Side-chain swaps in a nanobody against a DUF433 protein

The target is a bacterial DUF433 domain-containing protein: MDWSRCGAVDRSAEKLGGRWCFRGTRLPVAALFEHLDQGSTIDEFLEWFPAVCREQVHEVLAFAKDSLEQPAAVA

The starting binder is a nanobody, numbered sequentially along its chain: QLQLVESGGGLVQAGGSMRLSCAASRNIRDYILGWHRQAPGKQRELVAKIDDTETDYADSVKGRFTISRDNTKNTVYLQMNSLKVEDTAVYYCAAVGAYTYAIYWGQGTQVTVSS

Folding the sequences together gives this model.
Amino acid sequence: MDWSRCGAVDRSAEKLGGRWCFRGTRLPVAALFEHLDQGSTIDEFLEWFPAVCREQVHEVLAFAKDSLEQPAAVA
Amino acid sequence: QLQLVESGGGLVQAGGSMRLSCAASRNIRDYILGWHRQAPGKQRELVAKIDDTETDYADSVKGRFTISRDNTKNTVYLQMNSLKVEDTAVYYCAAVGAYTYAIYWGQGTQVTVSS
């Protein structure tokens, strides 16, 4: 999965050692998955991290979903 | 592995005050702490959070509620003043790891504000 193709995220060496973050923030994208795994709703996640907008969350989830629905490498 | 246990809830008259406590099973220094509440028939909502010394509050409680923490006692507090009937809810303590970003939830304590 190539996260560089997701517009809602970015990374740089100056930001958390190059971890994938929500664009415009220092929050790792992994934080979303941790919160969901622990039973938080998207609304609760956004309350904890208001620098992230709802559209970014949906874009990340859609990107992850699309990566799982893509065919195996064309053979 | 971080366990959180709330205490201090109960029945209080409108206009009154109440202080909730949340005891953590380990050092809370590397956590952002917060309080959520869930009123009957409503979604759970974040009402206050604290990161080191920076605090943030929901508009519905600003000026009435104060979150604080005591790292030496591994405890976070919610001071609730000028309580209203609409503050009636189960109050949950939560902690988010500053480096792991994992969230841990307490079991909740009931606050009932009577008119």
């Amino acid at each position: 999965m190539d996260w560089s193709r997701c517009g809602a995220v970015d990374r740089s060496a100056e930001k958390l050692g190059g971890r994938w973050c929500f664009r415009g923030t220092r929050l790792p994208v992994a934080a979303l998955f941790e919160h969901l795994d622990q039973g938080s709703t998207i609304d609760e996640f956004l309350e904890w991290f208001p620098a992230v907008c709802r559209e970014q969350v949906h874009e990340v989830l859609a990107f992850a979903k699309d990566s799982l629905e893509q065919p195996a490498a064309v053979a | 592995q971080l366990q959180l246990v709330e205490s201090g809830g109960g029945l209080v008259q409108a206009g009154g005050s109440m202080r909730l406590s949340c005891a953590a099973s380990r050092n809370i220094r590397d956590y952002i702490l917060g309080w959520h509440r869930q009123a009957p028939g409503k979604q759970r909502e974040l009402v206050a959070k604290i990161d080191d010394t920076e605090t943030d509050y929901a508009d519905s409680v600003k000026g009435r509620f104060t979150i604080s923490r005591d790292n030496t006692k591994n405890t976070v507090y919610l001071q609730m003043n000028s309580l209203k009937v609409e503050d009636t809810a189960v109050y949950y303590c939560a902690a988010v790891g500053a480096y792991t970003y994992a969230i841990y939830w307490g079991q909740g304590t009931q606050v009932t504000v009577s008119s």

Every structure and every verdict on binding here comes from prediction, not measurement.

1. What happens when the binder's glycine 34 goes to serine and tyrosine 101 to alanine? Gly34, in CDR1, grazes the target's Trp48, while Tyr101, in CDR3, rests against target Leu27, Pro28 and Ala31 and hydrogen bonds through its backbone to His35. The mutant is a far poorer predicted binder than the parent sequence, the best design so far, which stays unchanged. It has no reliable modelled placement. Crowding at 34 or loss of the ring at 101 could be responsible.

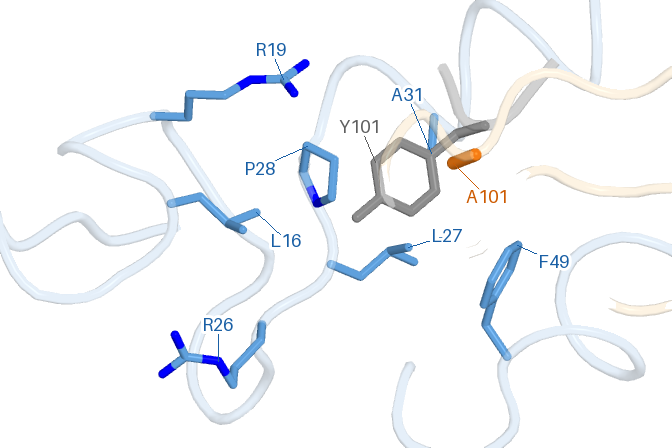
Tyrosine 101 to alanine near target Leu27, Pro28 and Ala31, with the old side chain gray, the new one orange and target residues blue. Throughout, dashed lines are the polar contacts of just the one model drawn; the discussion ignores those that don't recur across predictions.

2. How does swapping lysine 49 to methionine in CDR2 play out? Lys49 lies against the target's Trp48 and hydrogen bonds to its backbone. This mutant is a poorer predicted binder and is set aside. Its contacts are uncertain, but methionine offers similar length without the charged amino group, suggesting that the polar tip matters.

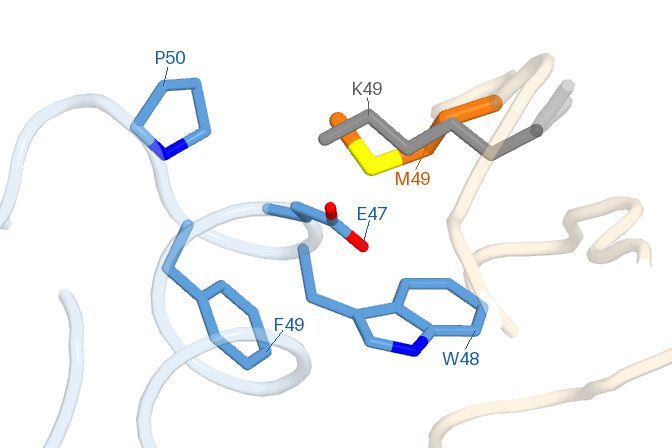
Lysine 49 to methionine, beside target Glu47, Trp48, Phe49 and Pro50.

3. What about alanine 94 to valine with isoleucine 103 to histidine, both in CDR3? Ala94 just reaches the target's Trp48, and Ile103 sits against its helical residues His35, Gln38 and Trp48. The result is a poorer predicted binder, so the parent sequence stays. No dependable complex emerges. Valine may be too bulky, or histidine may be a poor substitute for a branched hydrocarbon.

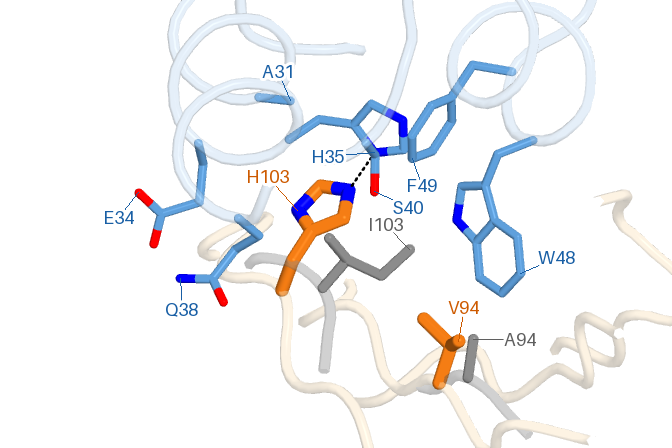
Isoleucine 103 to histidine and alanine 94 to valine, with target His35, Gln38 and Trp48.

4. What follows from changing leucine 33 to isoleucine and isoleucine 103 to asparagine? Leu33, in CDR1, only brushes the target's Trp48, whereas Ile103 nestles against that residue, His35 and Gln38. The mutant is a poorer predicted binder, and neither swap is kept. Its position on the target is unresolved. Lost hydrophobic contact at 103 is a plausible cause, though the swap at 33 may contribute.

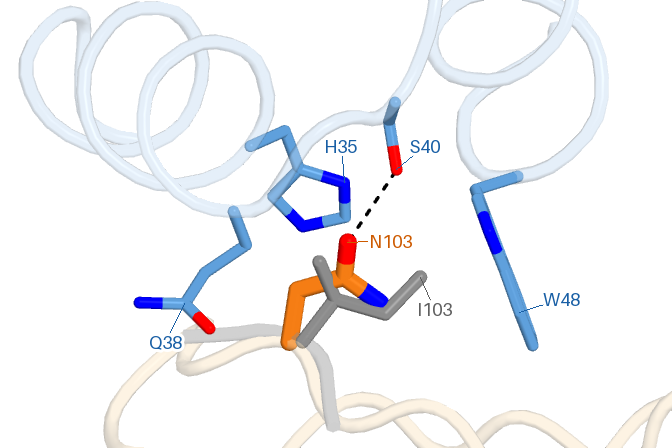
Isoleucine 103 to asparagine, among target His35, Gln38, Ser40 and Trp48.

5. How does the binder respond to leucine 33 to glycine plus tyrosine 101 to aspartate? Leu33 skims the target's Trp48, and Tyr101 meets its Leu27, Pro28, Ala31 and His35. This is about as good a predicted binder as the parent sequence, which is retained. Gly33 still skims Trp48, while Asp101 lies against target Ala30 and Ala31.

Elsewhere, the binder's Ile32 gains contact with target Phe49, and its His36 and Ala94 with Trp48, while its His36 and Arg44 lose their packing against target Glu44. These shifts may cancel out. A ring at 101 seems dispensable here, which casts suspicion on Ser34 in the first mutant.

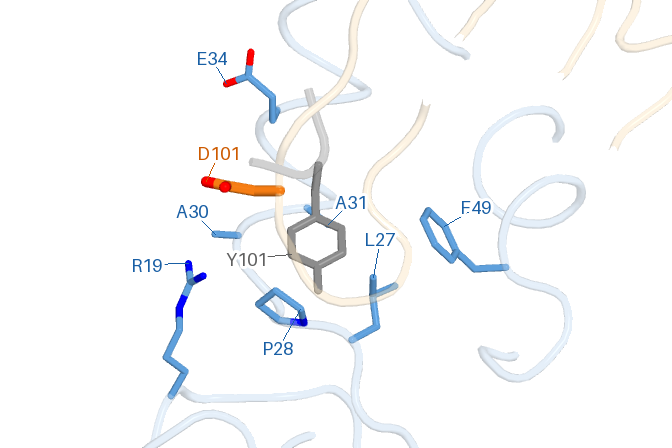
Tyrosine 101 to aspartate, near target Leu27, Pro28, Ala30 and Ala31.

6. What does glycine 34 to methionine do on its own? The binder's Gly34 has no side chain and makes only glancing contact with the target's Trp48. The swap yields a far poorer predicted binder and is dropped. No bound arrangement can be trusted, but the likely explanation is that glycine leaves room for the tryptophan ring and a side chain intrudes on it.

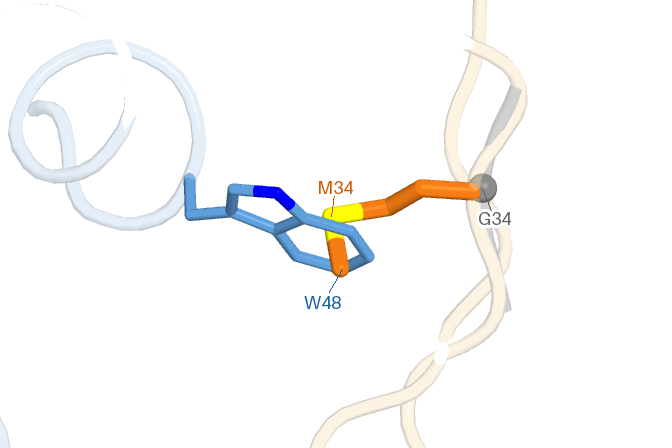
Glycine 34 to methionine, laid onto the parent sequence's pose beside target Trp48.

7. What if CDR3 takes alanine 94 to tryptophan and valine 96 to tyrosine? Ala94 lightly touches the target's Trp48, and Val96 presses against both Trp48 and His35. This mutant is a far poorer predicted binder, leaving the parent sequence in place. It finds no convincing fit. One or both new rings probably demand space that the target's own side chains occupy.

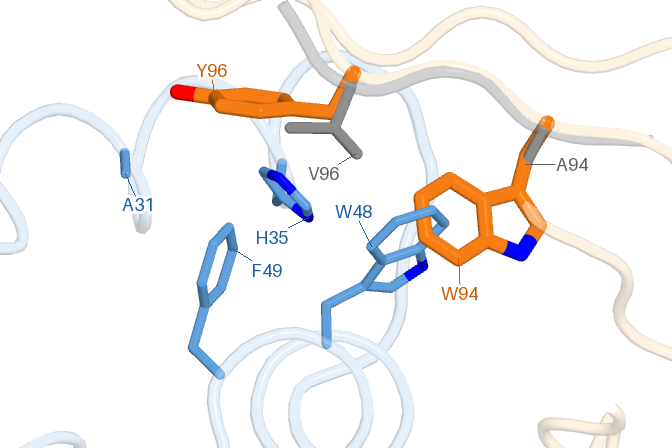
Valine 96 to tyrosine and alanine 94 to tryptophan, laid onto the parent sequence's pose near target His35, Trp48 and Phe49.

8. How does lysine 49 to arginine fare? The binder's Lys49 contacts the target's Trp48 and donates a hydrogen bond to its backbone. The arginine mutant is a poorer predicted binder and is not carried forward. Its contacts cannot be assigned reliably. Since arginine keeps the positive charge and methionine the flexible chain, the site seems to prefer lysine's combination of a slim chain and a compact charged tip.

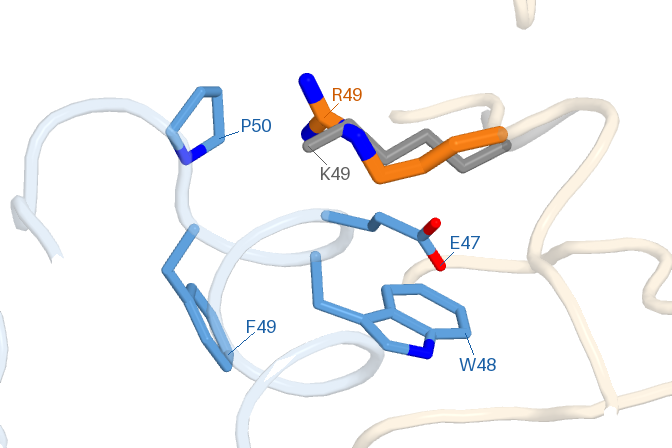
Lysine 49 to arginine, beside target Glu47, Trp48, Phe49 and Pro50.

9. What is the effect of valine 96 to isoleucine? The binder's Val96 sits against the target's His35 and Trp48. The mutant is a poorer predicted binder, so valine stays. Its placement is uncertain, but the swap adds just one carbon, which suggests a snug space and agrees with the result for the pair containing Tyr96.

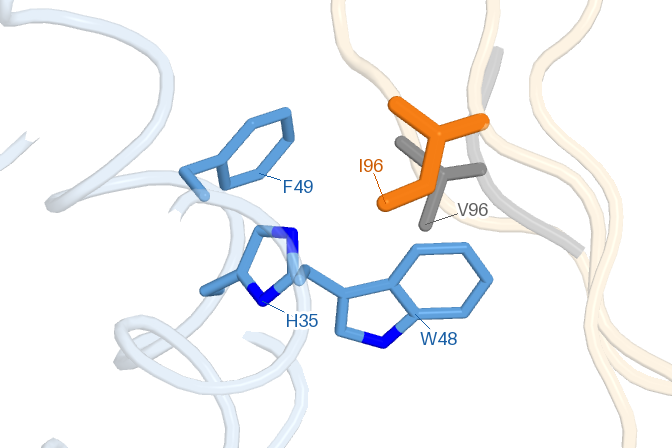
Valine 96 to isoleucine, with target His35, Trp48 and Phe49.

10. What comes of tyrosine 101 to phenylalanine with alanine 102 to methionine in CDR3? Tyr101 meets the target's Leu27, Pro28, Ala31 and His35, while Ala102 hardly reaches its Glu34. This mutant is a better predicted binder and becomes the parent sequence.

Phe101 keeps Leu27, Pro28 and the backbone hydrogen bond to His35, and trades Ala31 for the target's Phe49. Met102 leans on Glu34. The binder's Val96 also gains contact with Phe49, and its Trp105 with target Ser40. Without its hydroxyl, the ring may better suit these nonpolar loop residues, although neither swap is tested alone.

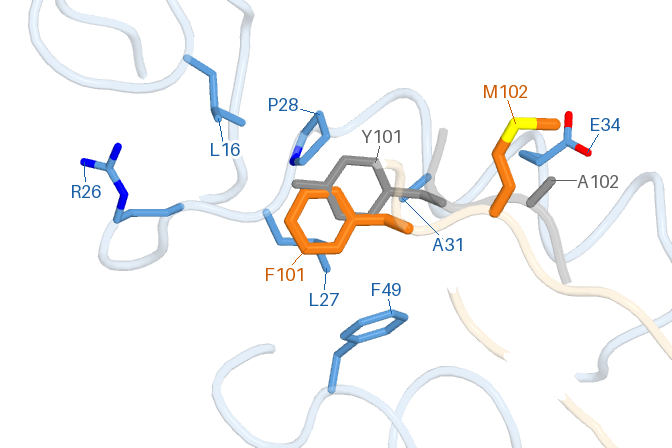
Tyrosine 101 to phenylalanine and alanine 102 to methionine, near target Leu27, Pro28, Glu34 and Phe49.

11. Where do isoleucine 32 to asparagine and isoleucine 103 to tyrosine lead? Ile32, in CDR1, rests on the target's Trp48, and Ile103 on its His35, Gln38 and Trp48. Together the swaps make a far poorer predicted binder, and both are discarded. The modelled complex is too uncertain to read. Tyrosine may be too large for 103, or a polar amide at 32 may sit badly beside Trp48.

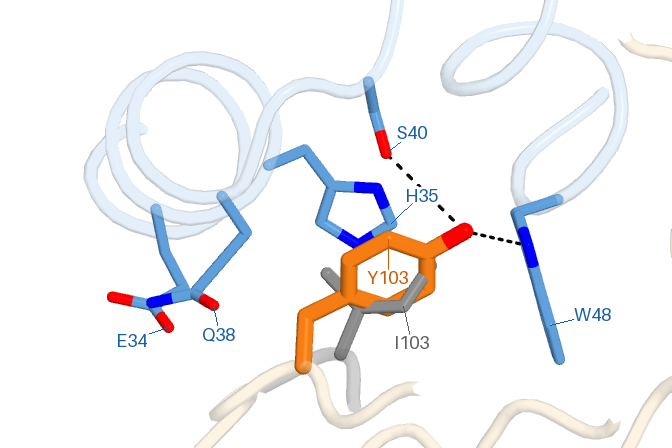
Isoleucine 103 to tyrosine, among target His35, Gln38, Ser40 and Trp48.

12. And isoleucine 32 to glycine alone? This removes a binder side chain that lies against the target's Trp48. The mutant is a better predicted binder and takes over as the parent sequence. Gly32 only grazes Trp48, the binder's Lys49 loses its hydrogen bond to that residue's backbone, and Ile103 no longer packs against it. These losses do not explain the gain. Perhaps glycine lets CDR1 adopt a less strained shape.

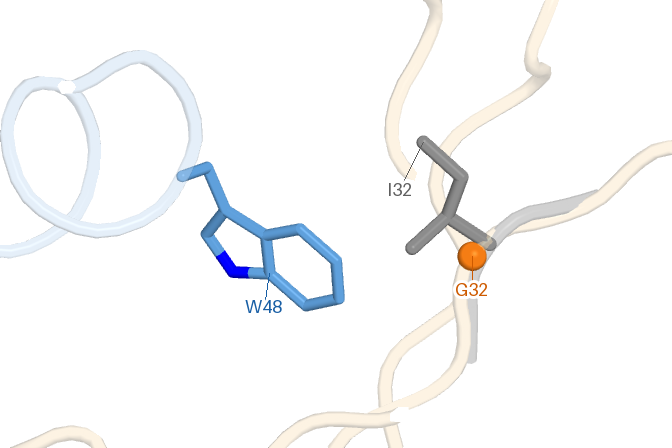
Isoleucine 32 to glycine, beside target Trp48.

13. What happens with arginine 29 to isoleucine and methionine 102 to proline? Arg29, in CDR1, has no lasting contact with the target, while Met102 lies against target Glu34. A far poorer predicted binder results, and the parent sequence stands. No clear docking arrangement appears. Proline restricts the backbone and may distort CDR3 between Phe101 and Ile103, though an effect from 29 cannot be excluded.

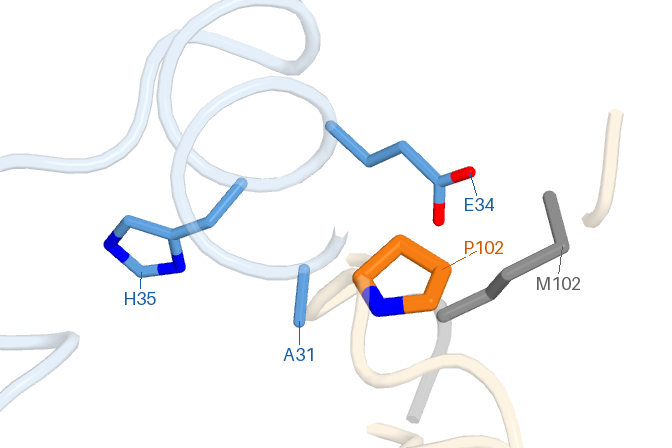
Methionine 102 to proline, near target Ala31, Glu34 and His35.

14. How about methionine 102 to glutamate with isoleucine 103 to asparagine? Met102 contacts the target's Glu34, and Ile103 its His35 and Gln38. This mutant is a poorer predicted binder and is left behind.

Glu102 only brushes Glu34 and His35, while Asn103 keeps His35 and Gln38 and hydrogen bonds to target Ser40. The binder's Trp105 shifts its hydrogen bond from the Gln38 backbone to Ser40, and its Leu46 loses packing against target Trp48. The new hydrogen bonds may not repay the lost packing, and Glu102 may be repelled by Glu34.

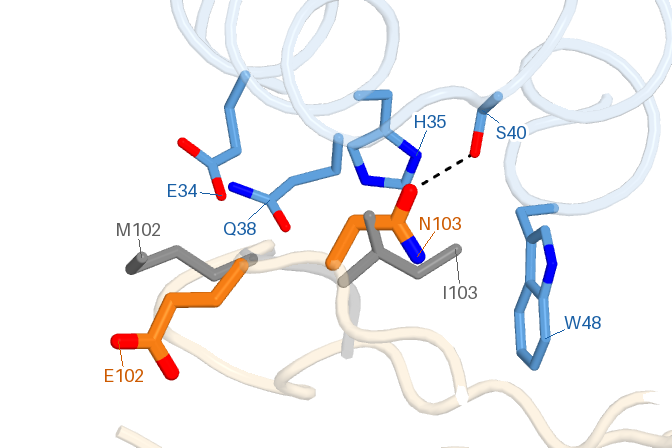
Isoleucine 103 to asparagine and methionine 102 to glutamate, with target Glu34, His35, Gln38 and Ser40.

15. What do aspartate 51 to glutamate and methionine 102 to alanine bring? Asp51, in CDR2, makes no consistent target contact, and Met102 rests on target Glu34. The mutant is a better predicted binder, and both swaps enter the parent sequence. Glu51 just reaches the target's Trp48, and Ala102 skims its Glu34 and His35. Such faint contacts leave the gain unexplained, but methionine at 102 is evidently not required.

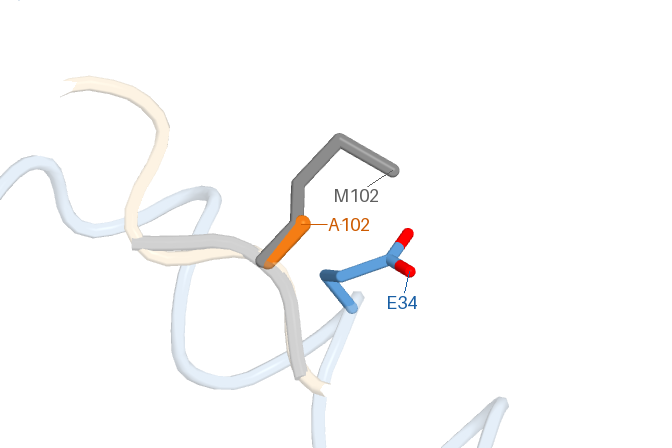
Methionine 102 to alanine, beside target Glu34.

16. What if CDR1 takes glycine 32 to methionine and glycine 34 to phenylalanine? Both glycines make only slight contact with the target's Trp48. This is a far poorer predicted binder, so both glycines stay. It has no credible bound position. Crowding around Trp48 is the likely cause, in line with the other mutants that add a side chain at 34, although Met32 may share the blame.

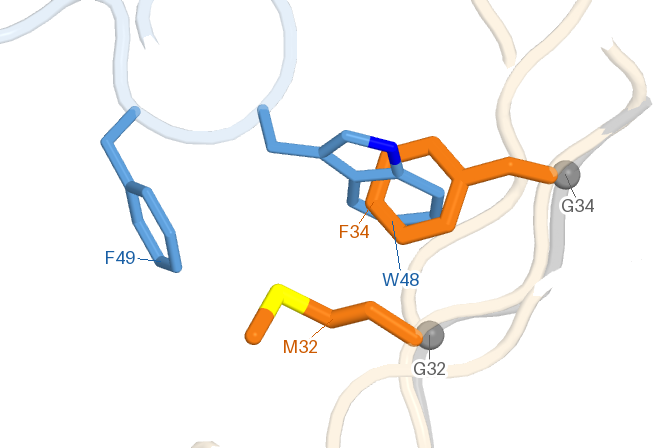
Glycine 34 to phenylalanine and glycine 32 to methionine, laid onto the parent sequence's pose near target Trp48 and Phe49.

The best design in the series is mutant 15: QLQLVESGGGLVQAGGSMRLSCAASRNIRDYGLGWHRQAPGKQRELVAKIEDTETDYADSVKGRFTISRDNTKNTVYLQMNSLKVEDTAVYYCAAVGAYTFAIYWGQGTQVTVSS

It is a far better predicted binder than the start, with a confidently modelled interface. It carries isoleucine 32 to glycine, aspartate 51 to glutamate and tyrosine 101 to phenylalanine, with position 102 back at alanine.

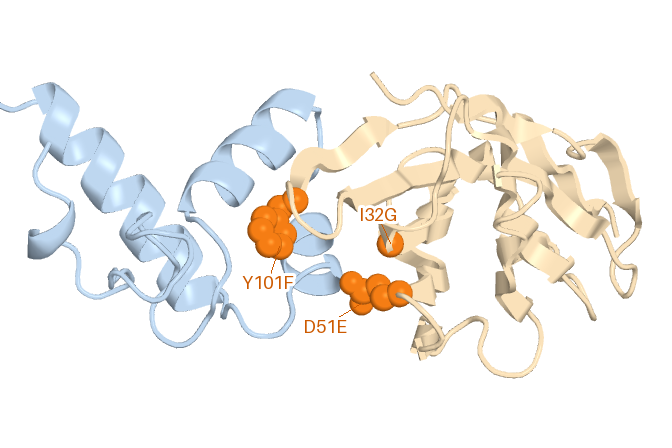
The whole final complex, with the target pale blue, the binder pale orange and side chains that differ from the start as orange spheres.

Against this target, the predictions favor a binder that surrounds Trp48 without crowding it. The binder's Leu46, Lys49 and Val96 lie against that residue, and its His36 hydrogen bonds to it. Valine is preferred at 96, glycine at 32 and 34, and lysine at 49, where it now bonds to the backbone of target Glu47. In CDR3, the favored design sets nonpolar Phe101 against target Leu27, Pro28 and Phe49, with a backbone hydrogen bond to His35, and Ile103 against target His35 and Gln38. Every mutant replacing Ile103 is a poorer predicted binder, though each carries a second swap.

The framework supplies much of the polar contact, through residues these mutants never vary. The binder's His36 hydrogen bonds to target Glu44, its Arg44 forms a salt bridge with that glutamate and bonds to the backbone of target Gly39, and its Trp105 lies across target Gln38, Ser40 and Glu44. The predictions argue against a side chain at binder position 34, extra bulk at 96, and methionine or arginine at 49. Less firmly, because the evidence comes from paired swaps, they disfavor larger residues at 94, proline or glutamate at 102, and polar or aromatic residues at 103.